The target is a Toprim domain-containing protein from Paenibacillus sonchi, possibly represented here by a single domain. The site spans several helices and the neighboring strands and loops, and mixes hydrophobic with charged side chains.

Target sequence: MHEKKLYQQSKTGNCVFIGYDPDGIPKYCSMRGCNPNRPFKQDRIHSDKSYPFLIPGSNNCKRVYVFESPIDAMSHATLTKLNGLDWRTDHRISLGCLSDNALERFLTKYSMHEIIFCLDNDYNATYQDGSPAPNWGQEAAFKFSEKYKTLSYQVSIEKPQKKDVNEDLAFFITLEKENEKKNTKDMEHEYER

Starting design, an 85-residue minibinder: MSSSEFFGDNISLVELFIFYLDLLDEIEDKELKRELLSLGFDFIEAVSKGKDEEDIEKAFRKLINFLKSLAKNGNIGPSSISFIS

Here is the predicted structure of the unmutated complex.
């Protein structure tokens, strides 16, 4: 039995994965975004930041969630599932940077009616010297929201409660653990009577 | 078309993630689900944040060992066992 090799992500939103041979020795990976025509080989120089990291929904999806990073998109789908909802009702893309080029390209290929921006909530952003910086993620979300409203999309912003959607998931998991401990403690107290 | 495409030597992070989400449905024990969530996101976080390869490999080994344990104890189905193998 061989172990699956680890995946790596680039900050441009391309998916980097590492394959391995039957002996479990890591082989090299290829970067792969939304470009299905690339051969399975290293193609980083040909990666275009305008291609999104895509977690596809069902074929009839008309709504897309937009994130800064792939882990946020994955966290959002997980949160949707943990809340008892069908995560496959929506497409999820990540931009890789605070540019909407990947979203523009996605929209030329996929017919969407609704766009929801879930970019980072950079309330703790700092400049290089440690001084406070603007909330770049939410400023970008507002700017993009205004743009796509003029293009006749239904647009909204769902700001993460924490720094990003991945931290929202981590917080949700922590609360679930605390609730399970509380319920177990309550049951033990009941039986002690 | 290359021979590696026919053998499926590599999987994308998205394919692994979708498999991981489907695995959660196969597990009835809440504590095992929570452990799978924790190990899965430790690995995904290590990969996405570009941590040292040693840290990524450690997180991967923990996840895979847990998945093998689930398969050995019958907590996951045959198609999931085949995918892990």
């Amino acid at each position: 039995m061989h172990e699956k090799k680890l995946y790596q992500q680039s900050k441009t939103g391309n998916c980097v994965f590492i394959g391995y041979d039957p002996d479990g020795i890591p082989k090299y990976c290829s970067m792969r975004g939304c470009n299905p025509n690339r051969p399975f080989k290293q193609d980083r120089i040909h990666s275009d930041k305008s291609y999104p990291f895509l977690i596809p929904g069902s074929n009839n999806c008309k709504r897309v969630y937009v994130f800064e990073s792939p882990i946020d998109a994955m966290s959002h789908a997980t949160l949707t599932k943990l809340n008892g909802l069908d995560w496959r009702t929506d497409h999820r893309i990540s931009l890789g940077c605070l540019s909407d080029n990947a979203l523009e390209r996605f929209l030329t290929k996929y017919s969407m009616h609704e766009i929801i921006f879930c970019l980072d909530n950079d309330y703790n952003a700092t400049y290089q010297d440690g001084s406070p910086a603007p909330n770049w993620g939410q400023e970008a979300a507002f700017k993009f929201s205004e743009k796509y409203k003029t293009l006749s999309y239904q647009v909204s912003i769902e700001k993460p409660q924490k720094k990003d959607v991945n931290e929202d998931l981590a917080f949700f998991i922590t609360l679930e653990k605390e609730n399970e401990k509380k319920n177990t403690k309550d049951m033990e107290h009941e039986y002690e009577r | 078309m290359s021979s590696s495409e026919f053998f499926g030597d590599n999987i994308s992070l998205v394919e692994l993630f979708i498999f991981y989400l489907d695995l959660l449905d196969e597990i009835e024990d809440k504590e095992l689900k929570r452990e799978l969530l924790s190990l899965g996101f430790d690995f995904i976080e290590a990969v996405s944040k570009g941590k040292d390869e040693e840290d990524i490999e450690k997180a991967f080994r923990k996840l895979i060992n847990f998945l093998k344990s689930l398969a050995k104890n019958g907590n996951i189905g045959p198609s999931s066992i085949s995918f892990i193998s």

Every structure and binding outcome described here is computed, not measured. Mutations are always in the binder, and each mutant is built on and compared with the current lead, initially the starting design.

The first mutant has threonine in place of Ile11, leucine in place of Asp25, alanine in place of Ser48 and aspartate in place of Glu57, and is a far poorer predicted binder. It has no reliable pose. Removing the salt bridge from Asp25 in helix 2 to the target's Lys81 may contribute, as may shortening Ser48 in helix 3 beside the target's Ile71, but neither is tested alone.

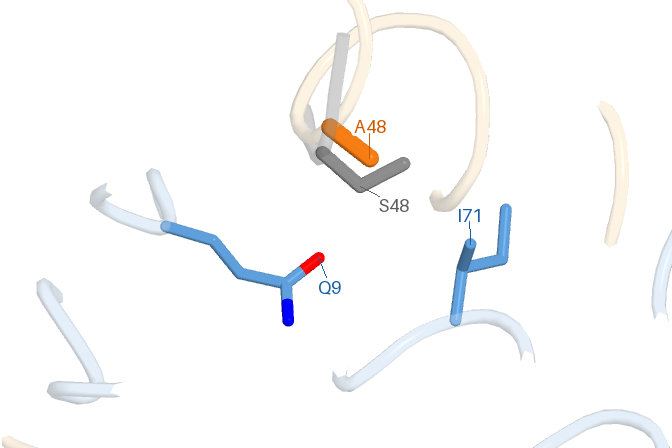
Alanine in place of Ser48, overlaid on the earlier pose near target Gln9 and Ile71, with the old side chain gray, the new one orange and target residues blue. Throughout, dashed lines are the polar contacts of just the one model drawn; the text follows the consensus of the predictions, so the two can differ.

Leucine in place of Ile11, lysine in place of Val14, asparagine in place of Ile18 and lysine in place of Leu24 are together computed to be strongly unfavorable. In helix 2, Val14, Ile18 and Leu24 originally rest against the target's Phe53, Trp87 and Lys81, respectively. Making all three polar probably undermines a hydrophobic face, and no dependable pose emerges.

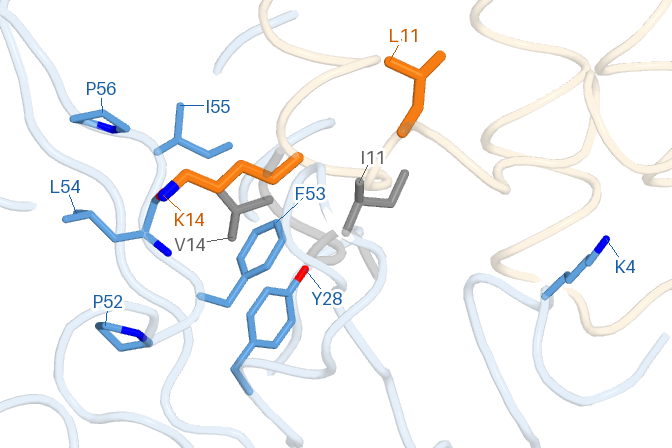
Lysine in place of Val14 and leucine in place of Ile11, with target Lys4, Phe53 and Ile55.

A mutant with tyrosine in place of both Phe17 and Phe41, and leucine in place of both Ile56 and Phe83, is a much poorer predicted binder. Its placement is uncertain. In the current lead, Phe17 in helix 2 meets the target's Ile55, Met74 and Ala77, and Phe41 in helix 3 meets its Leu169. Hydroxyl groups may be costly in these nonpolar surroundings. The other two positions have no stable target contact.

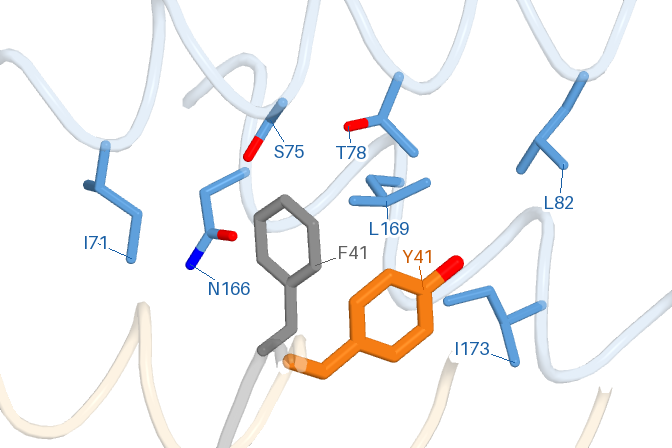
Tyrosine in place of Phe41, overlaid on the earlier pose near target Ile71, Thr78 and Leu169.

Combining methionine in place of Ile11, tyrosine in place of both Ser12 and Ser85, and asparagine in place of Phe41 is computed to be unfavorable. The binding mode is unresolved. The three loop positions originally make little or no target contact, so losing the Phe41 ring against the target's Leu169 is a plausible, though unproven, cause.

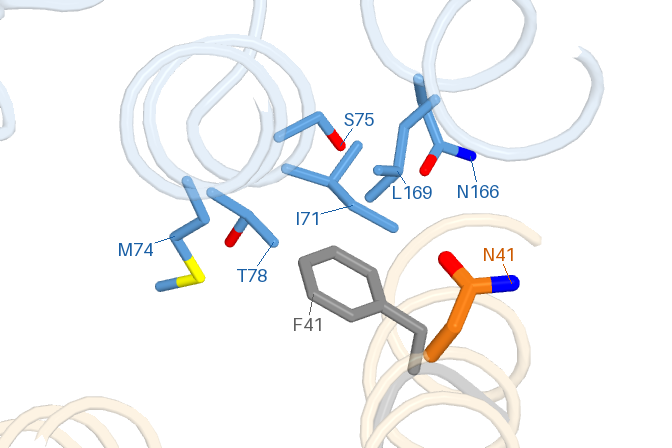
Asparagine in place of Phe41, overlaid on the earlier pose near target Ile71, Met74 and Leu169.

Phenylalanine in place of Leu21 gives a far poorer predicted binder. This helix 2 leucine fits among the target's Thr78, Lys81 and Trp87, whereas the mutant finds no convincing pose. Both side chains are hydrophobic, which suggests that the space cannot accommodate a larger, rigid ring.

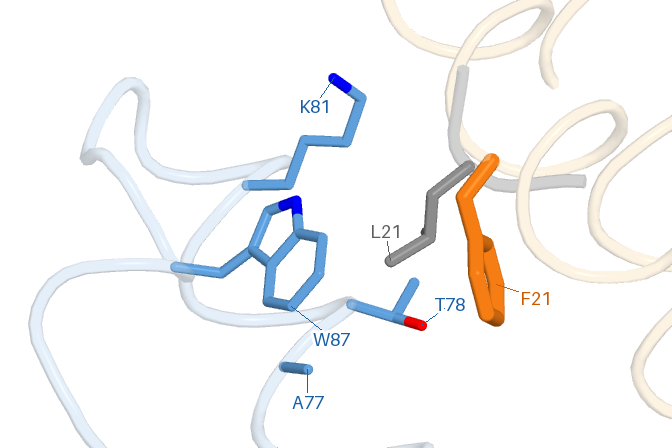
Phenylalanine in place of Leu21, overlaid on the earlier pose near target Thr78, Lys81 and Trp87.

Tyrosine in place of Leu24 with leucine in place of Phe43 is computed to be unfavorable. Leu24 originally lies against the target's Lys81, while Phe43 in helix 3 only grazes its Tyr7. Without a trustworthy mutant pose, the contacts do not explain the decline.

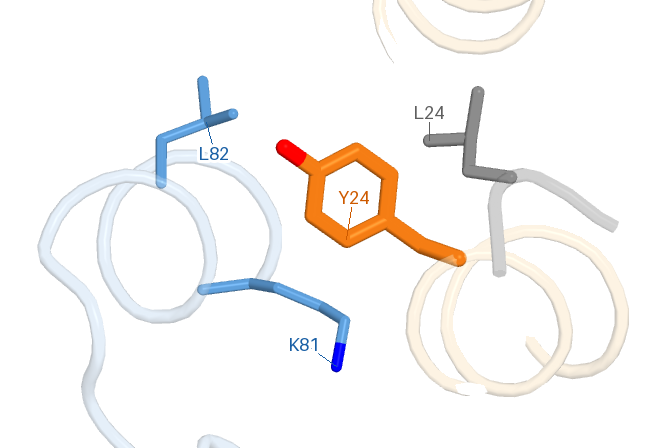
Tyrosine in place of Leu24, with target Lys81 and Leu82.

With tyrosine in place of Arg34 and glutamate in place of Ser48, the design is a far better predicted binder and becomes the current lead. Both positions lie in helix 3. Arg34 forms a salt bridge with the target's Glu180, whereas Tyr34 lies along its Glu176, Lys177 and Glu180 and hydrogen-bonds to Glu176. A tyrosine can cover the nonpolar stems of these charged residues while offering a polar tip. Glu48 retains contact with the target's Ile71 and adds Pro70. As the pose shifts, binder Glu35 pairs with target Lys177, and binder Phe41 reaches target Ile71. Either mutation or both could account for the gain.

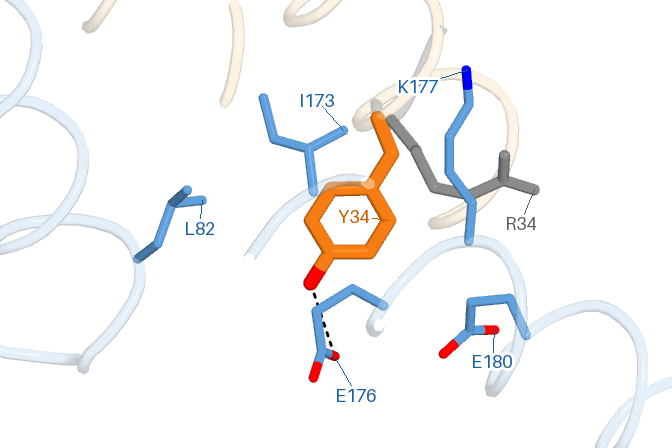
Tyrosine in place of Arg34, with the old binder overlaid on the new pose near target Glu176, Lys177 and Glu180.

Tyrosine in place of Val14 with alanine in place of Ile18 is computed to be neutral, so the current lead stands. Position 14 trades the target's Phe53 for its Ile55, Pro56 and Trp87, and Ala18 still touches Trp87. Binder Phe17 loses target Ile55, however, so packing along helix 2 appears to be redistributed without net benefit.

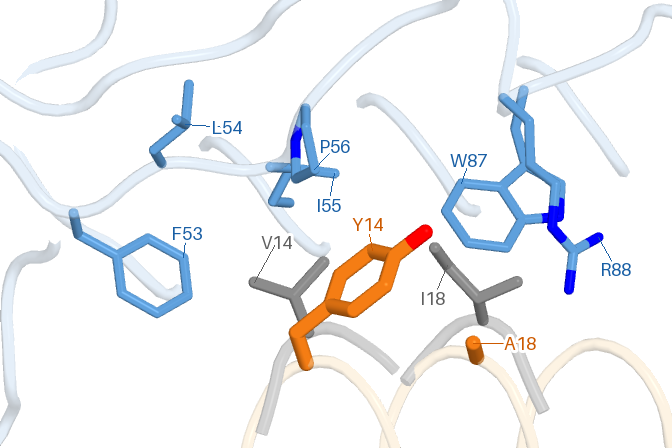
Tyrosine in place of Val14 and alanine in place of Ile18, with target Phe53, Ile55, Pro56 and Trp87.

Proline in place of Asn10 leaves predicted binding about the same and is not kept. This loop position loses its contact with the target's Ile18, which apparently contributes little.

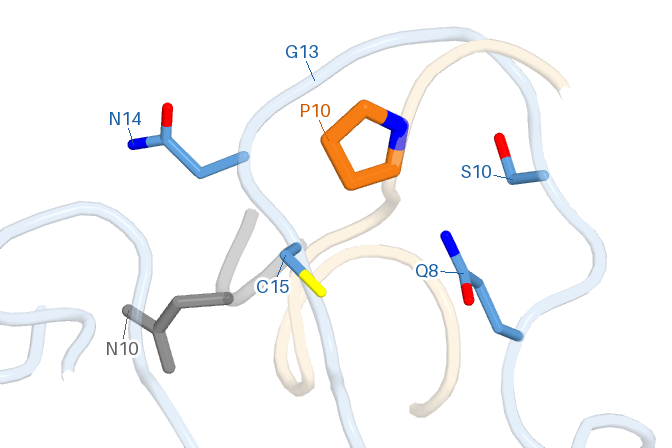
Proline in place of Asn10, with the old binder overlaid on the new pose near target Gln8, Asn14 and Cys15.

Tyrosine in place of Val14 and alanine in place of Ile18, now with methionine in place of Glu31 and glutamate in place of Ser38, yield a better predicted binder. All four enter the current lead. In helix 3, Glu31 only brushes the target, but Met31 settles against its Lys177 and Glu180, removing a negative charge near the latter. Ser38 hydrogen-bonds to that lysine, while the longer Glu38 forms a salt bridge with it, replacing the one from binder Glu35, and also contacts the target's Ile173. Tyr14 and Ala18 make the same contacts as before. Because that pair is neutral alone, the gain probably requires one or both helix 3 mutations.

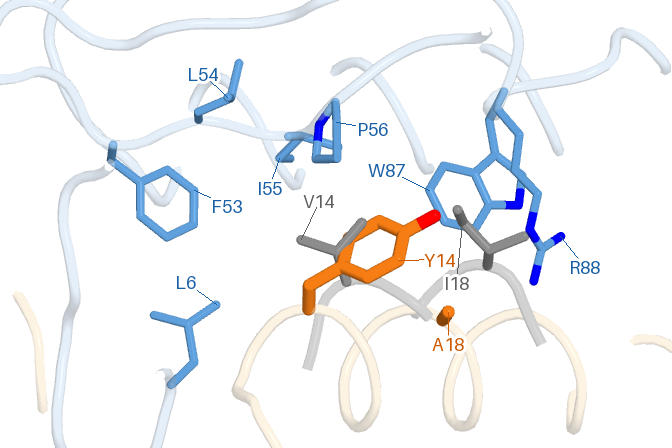
Tyrosine in place of Val14 and alanine in place of Ile18, with target Phe53, Ile55, Trp87 and Arg88.

Asparagine in place of Tyr34 with glutamine in place of Phe43 is computed to be unfavorable and is dropped. Asn34 keeps the target's Ile173 but loses its Glu176 and Lys177, including the hydrogen bond, and Gln43 gives up its Cys15. A new salt bridge from binder Lys30 to target Glu176 seems insufficient to offset the loss of two aromatic side chains.

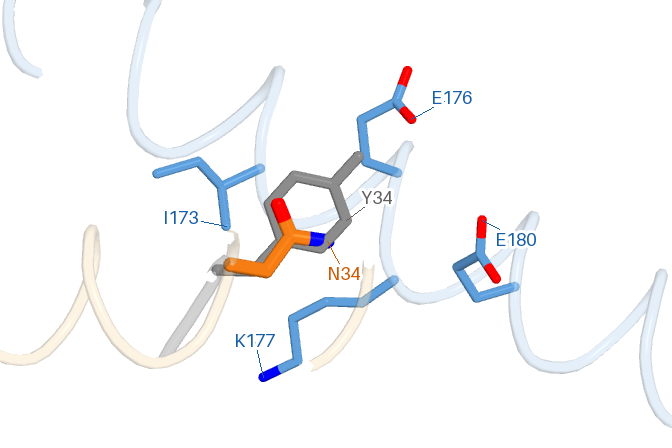
Asparagine in place of Tyr34, with target Ile173, Glu176, Lys177 and Glu180.

The mutant with valine in place of Leu13 is a comparable predicted binder and is not adopted. This helix 2 position exchanges the target's Leu6 and Phe17 for its Val16 while retaining Phe53, suggesting that either aliphatic residue finds adequate packing.

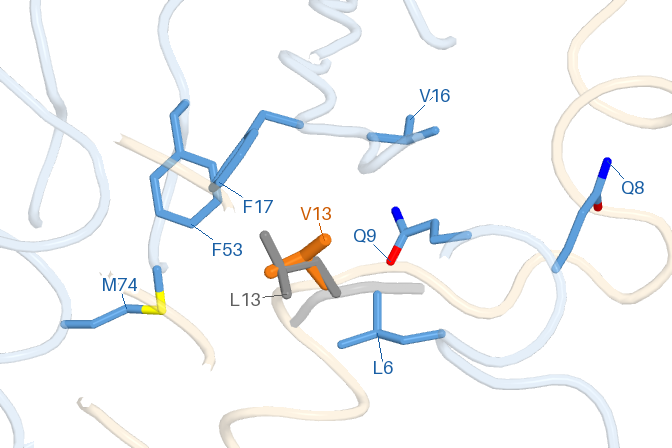
Valine in place of Leu13, with target Leu6, Val16, Phe17 and Phe53.

Proline in place of Glu45 is computed to be strongly unfavorable. Both residues touch the target's Ile71, but the pose shifts and binder Val47 loses target Phe17. Proline cannot donate a backbone hydrogen bond, so distortion of helix 3 is a likely explanation.

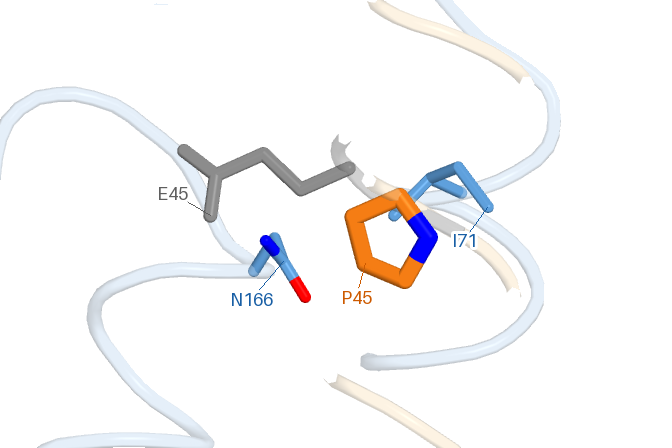
Proline in place of Glu45, with target Ile71 and Asn166.

Predicted binding is essentially unchanged by valine in place of Ile56, and the isoleucine stays. Neither side chain at this helix 4 position contacts the target consistently in these models.

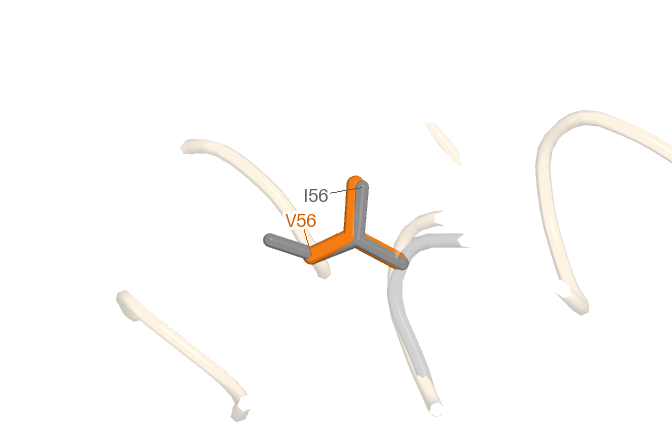
Valine in place of Ile56, with the old binder overlaid on the new pose and no target residue close enough to draw.

Methionine in place of Leu16 is computed to be neutral and is not carried forward. Although in helix 2, neither residue makes a lasting target contact, and the exchange preserves hydrophobic character.

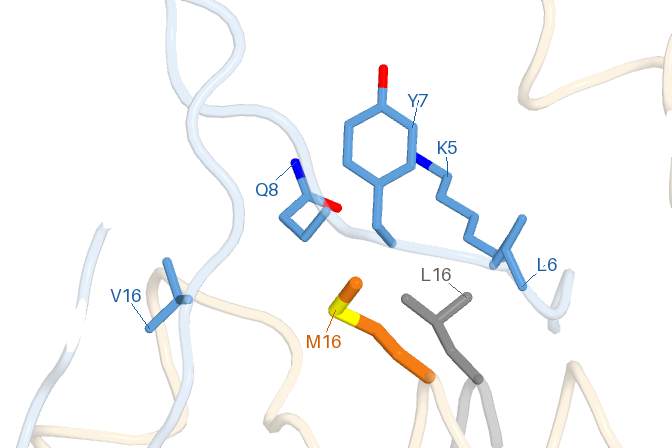
Methionine in place of Leu16, with target Leu6, Tyr7 and Val16.

Valine in place of Tyr20 produces a better predicted binder, which becomes the current lead. Neither residue at this helix 2 position holds a target contact, so the effect is presumably indirect. The smaller side chain may let the binder's helices settle differently. In the shifted pose, binder Ile11 gains target Leu6 and binder Leu37 gains target Thr78, while binder Leu13 loses target Phe53.

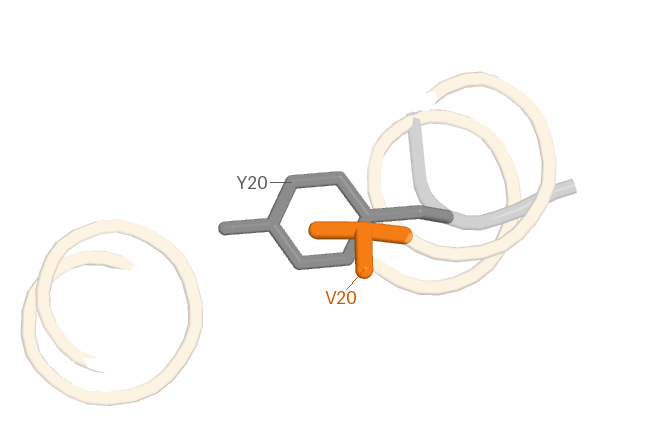
Valine in place of Tyr20, with no target residue close enough to draw.

A mutant carrying proline in place of Asn10, glutamate in place of Ile11, threonine in place of Tyr14 and valine in place of Glu48 is a similar predicted binder and is not retained. Its pose is different. Pro10 moves from the target's Val16 to its Ile45 and Phe53. Position 11 exchanges packing on the target's Leu6 and Tyr7, and backbone hydrogen bonds with its Asn14 and Val16, for a salt bridge with its Lys4. Thr14 keeps the target's Phe53 and Ile55 but loses Pro56 and Trp87, and Val48 still meets its Ile71. The new contacts appear to balance those lost.

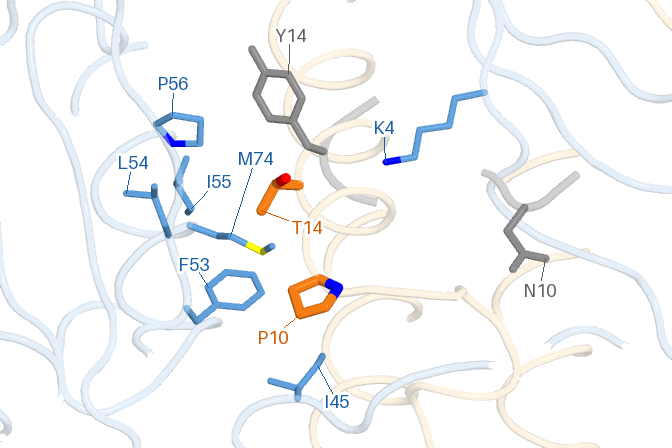
Threonine in place of Tyr14 and proline in place of Asn10, with target Ile45, Phe53 and Ile55.

Arginine in place of Phe6 is computed to make little difference, leaving the current lead unchanged. This helix 1 position loses its contact with the target's Cys29, which therefore seems dispensable.

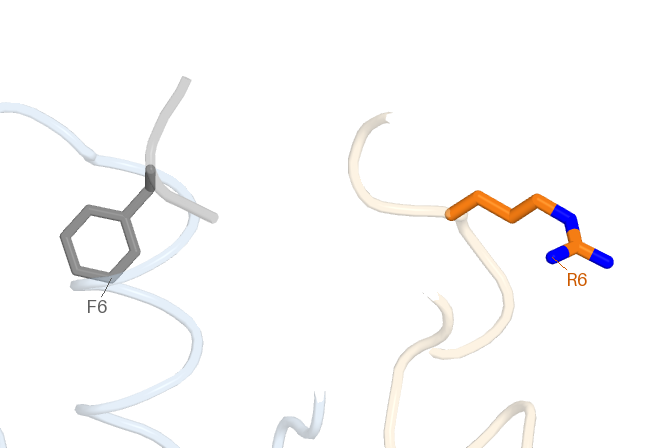
Arginine in place of Phe6, with the old binder overlaid on the new pose and no target residue close enough to draw.

The best design overall carries Tyr14, Ala18, Val20, Met31, Tyr34, Glu38 and Glu48. It is a far better predicted binder than the starting design, and its interface is modelled with confidence.

Final sequence: MSSSEFFGDNISLYELFAFVLDLLDEIEDKMLKYELLELGFDFIEAVEKGKDEEDIEKAFRKLINFLKSLAKNGNIGPSSISFIS

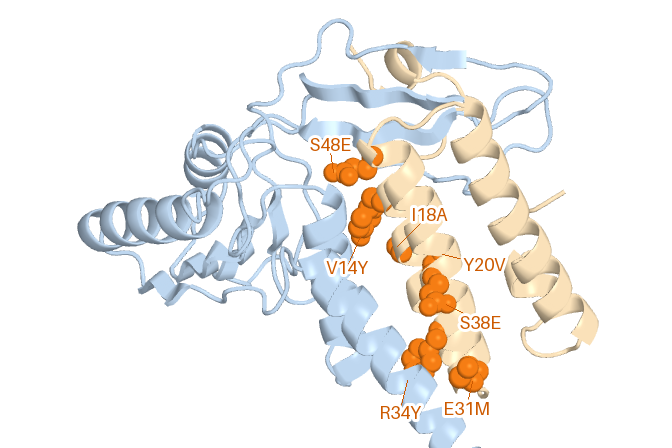
The final complex, with the target pale blue, the binder pale orange and side chains that differ from the start as orange spheres.

The predictions favor a binder whose helices 2 and 3 present a hydrophobic face to the target's Ile71, Met74, Thr78 and Trp87. Binder Phe17, Leu21, Leu37, Phe41 and Ile44 supply that face, with Asp25 and Asp22 at its edge pairing with the target's Lys81 and Arg88. Along the target helix from Ile173 to Glu180, the favored combination is tyrosine at binder position 34, methionine at 31 and glutamate at 38, although none is tested alone. Valine is preferred to tyrosine at position 20, while positions 6, 10, 13, 16 and 56 tolerate the substitutions tried.

The clearest predicted liabilities are phenylalanine at position 21 and proline at 45. Combined mutants also argue, less directly, against making positions 17 and 41 more polar, making 14, 18 and 24 polar together, or removing the aromatic rings at 34 and 43.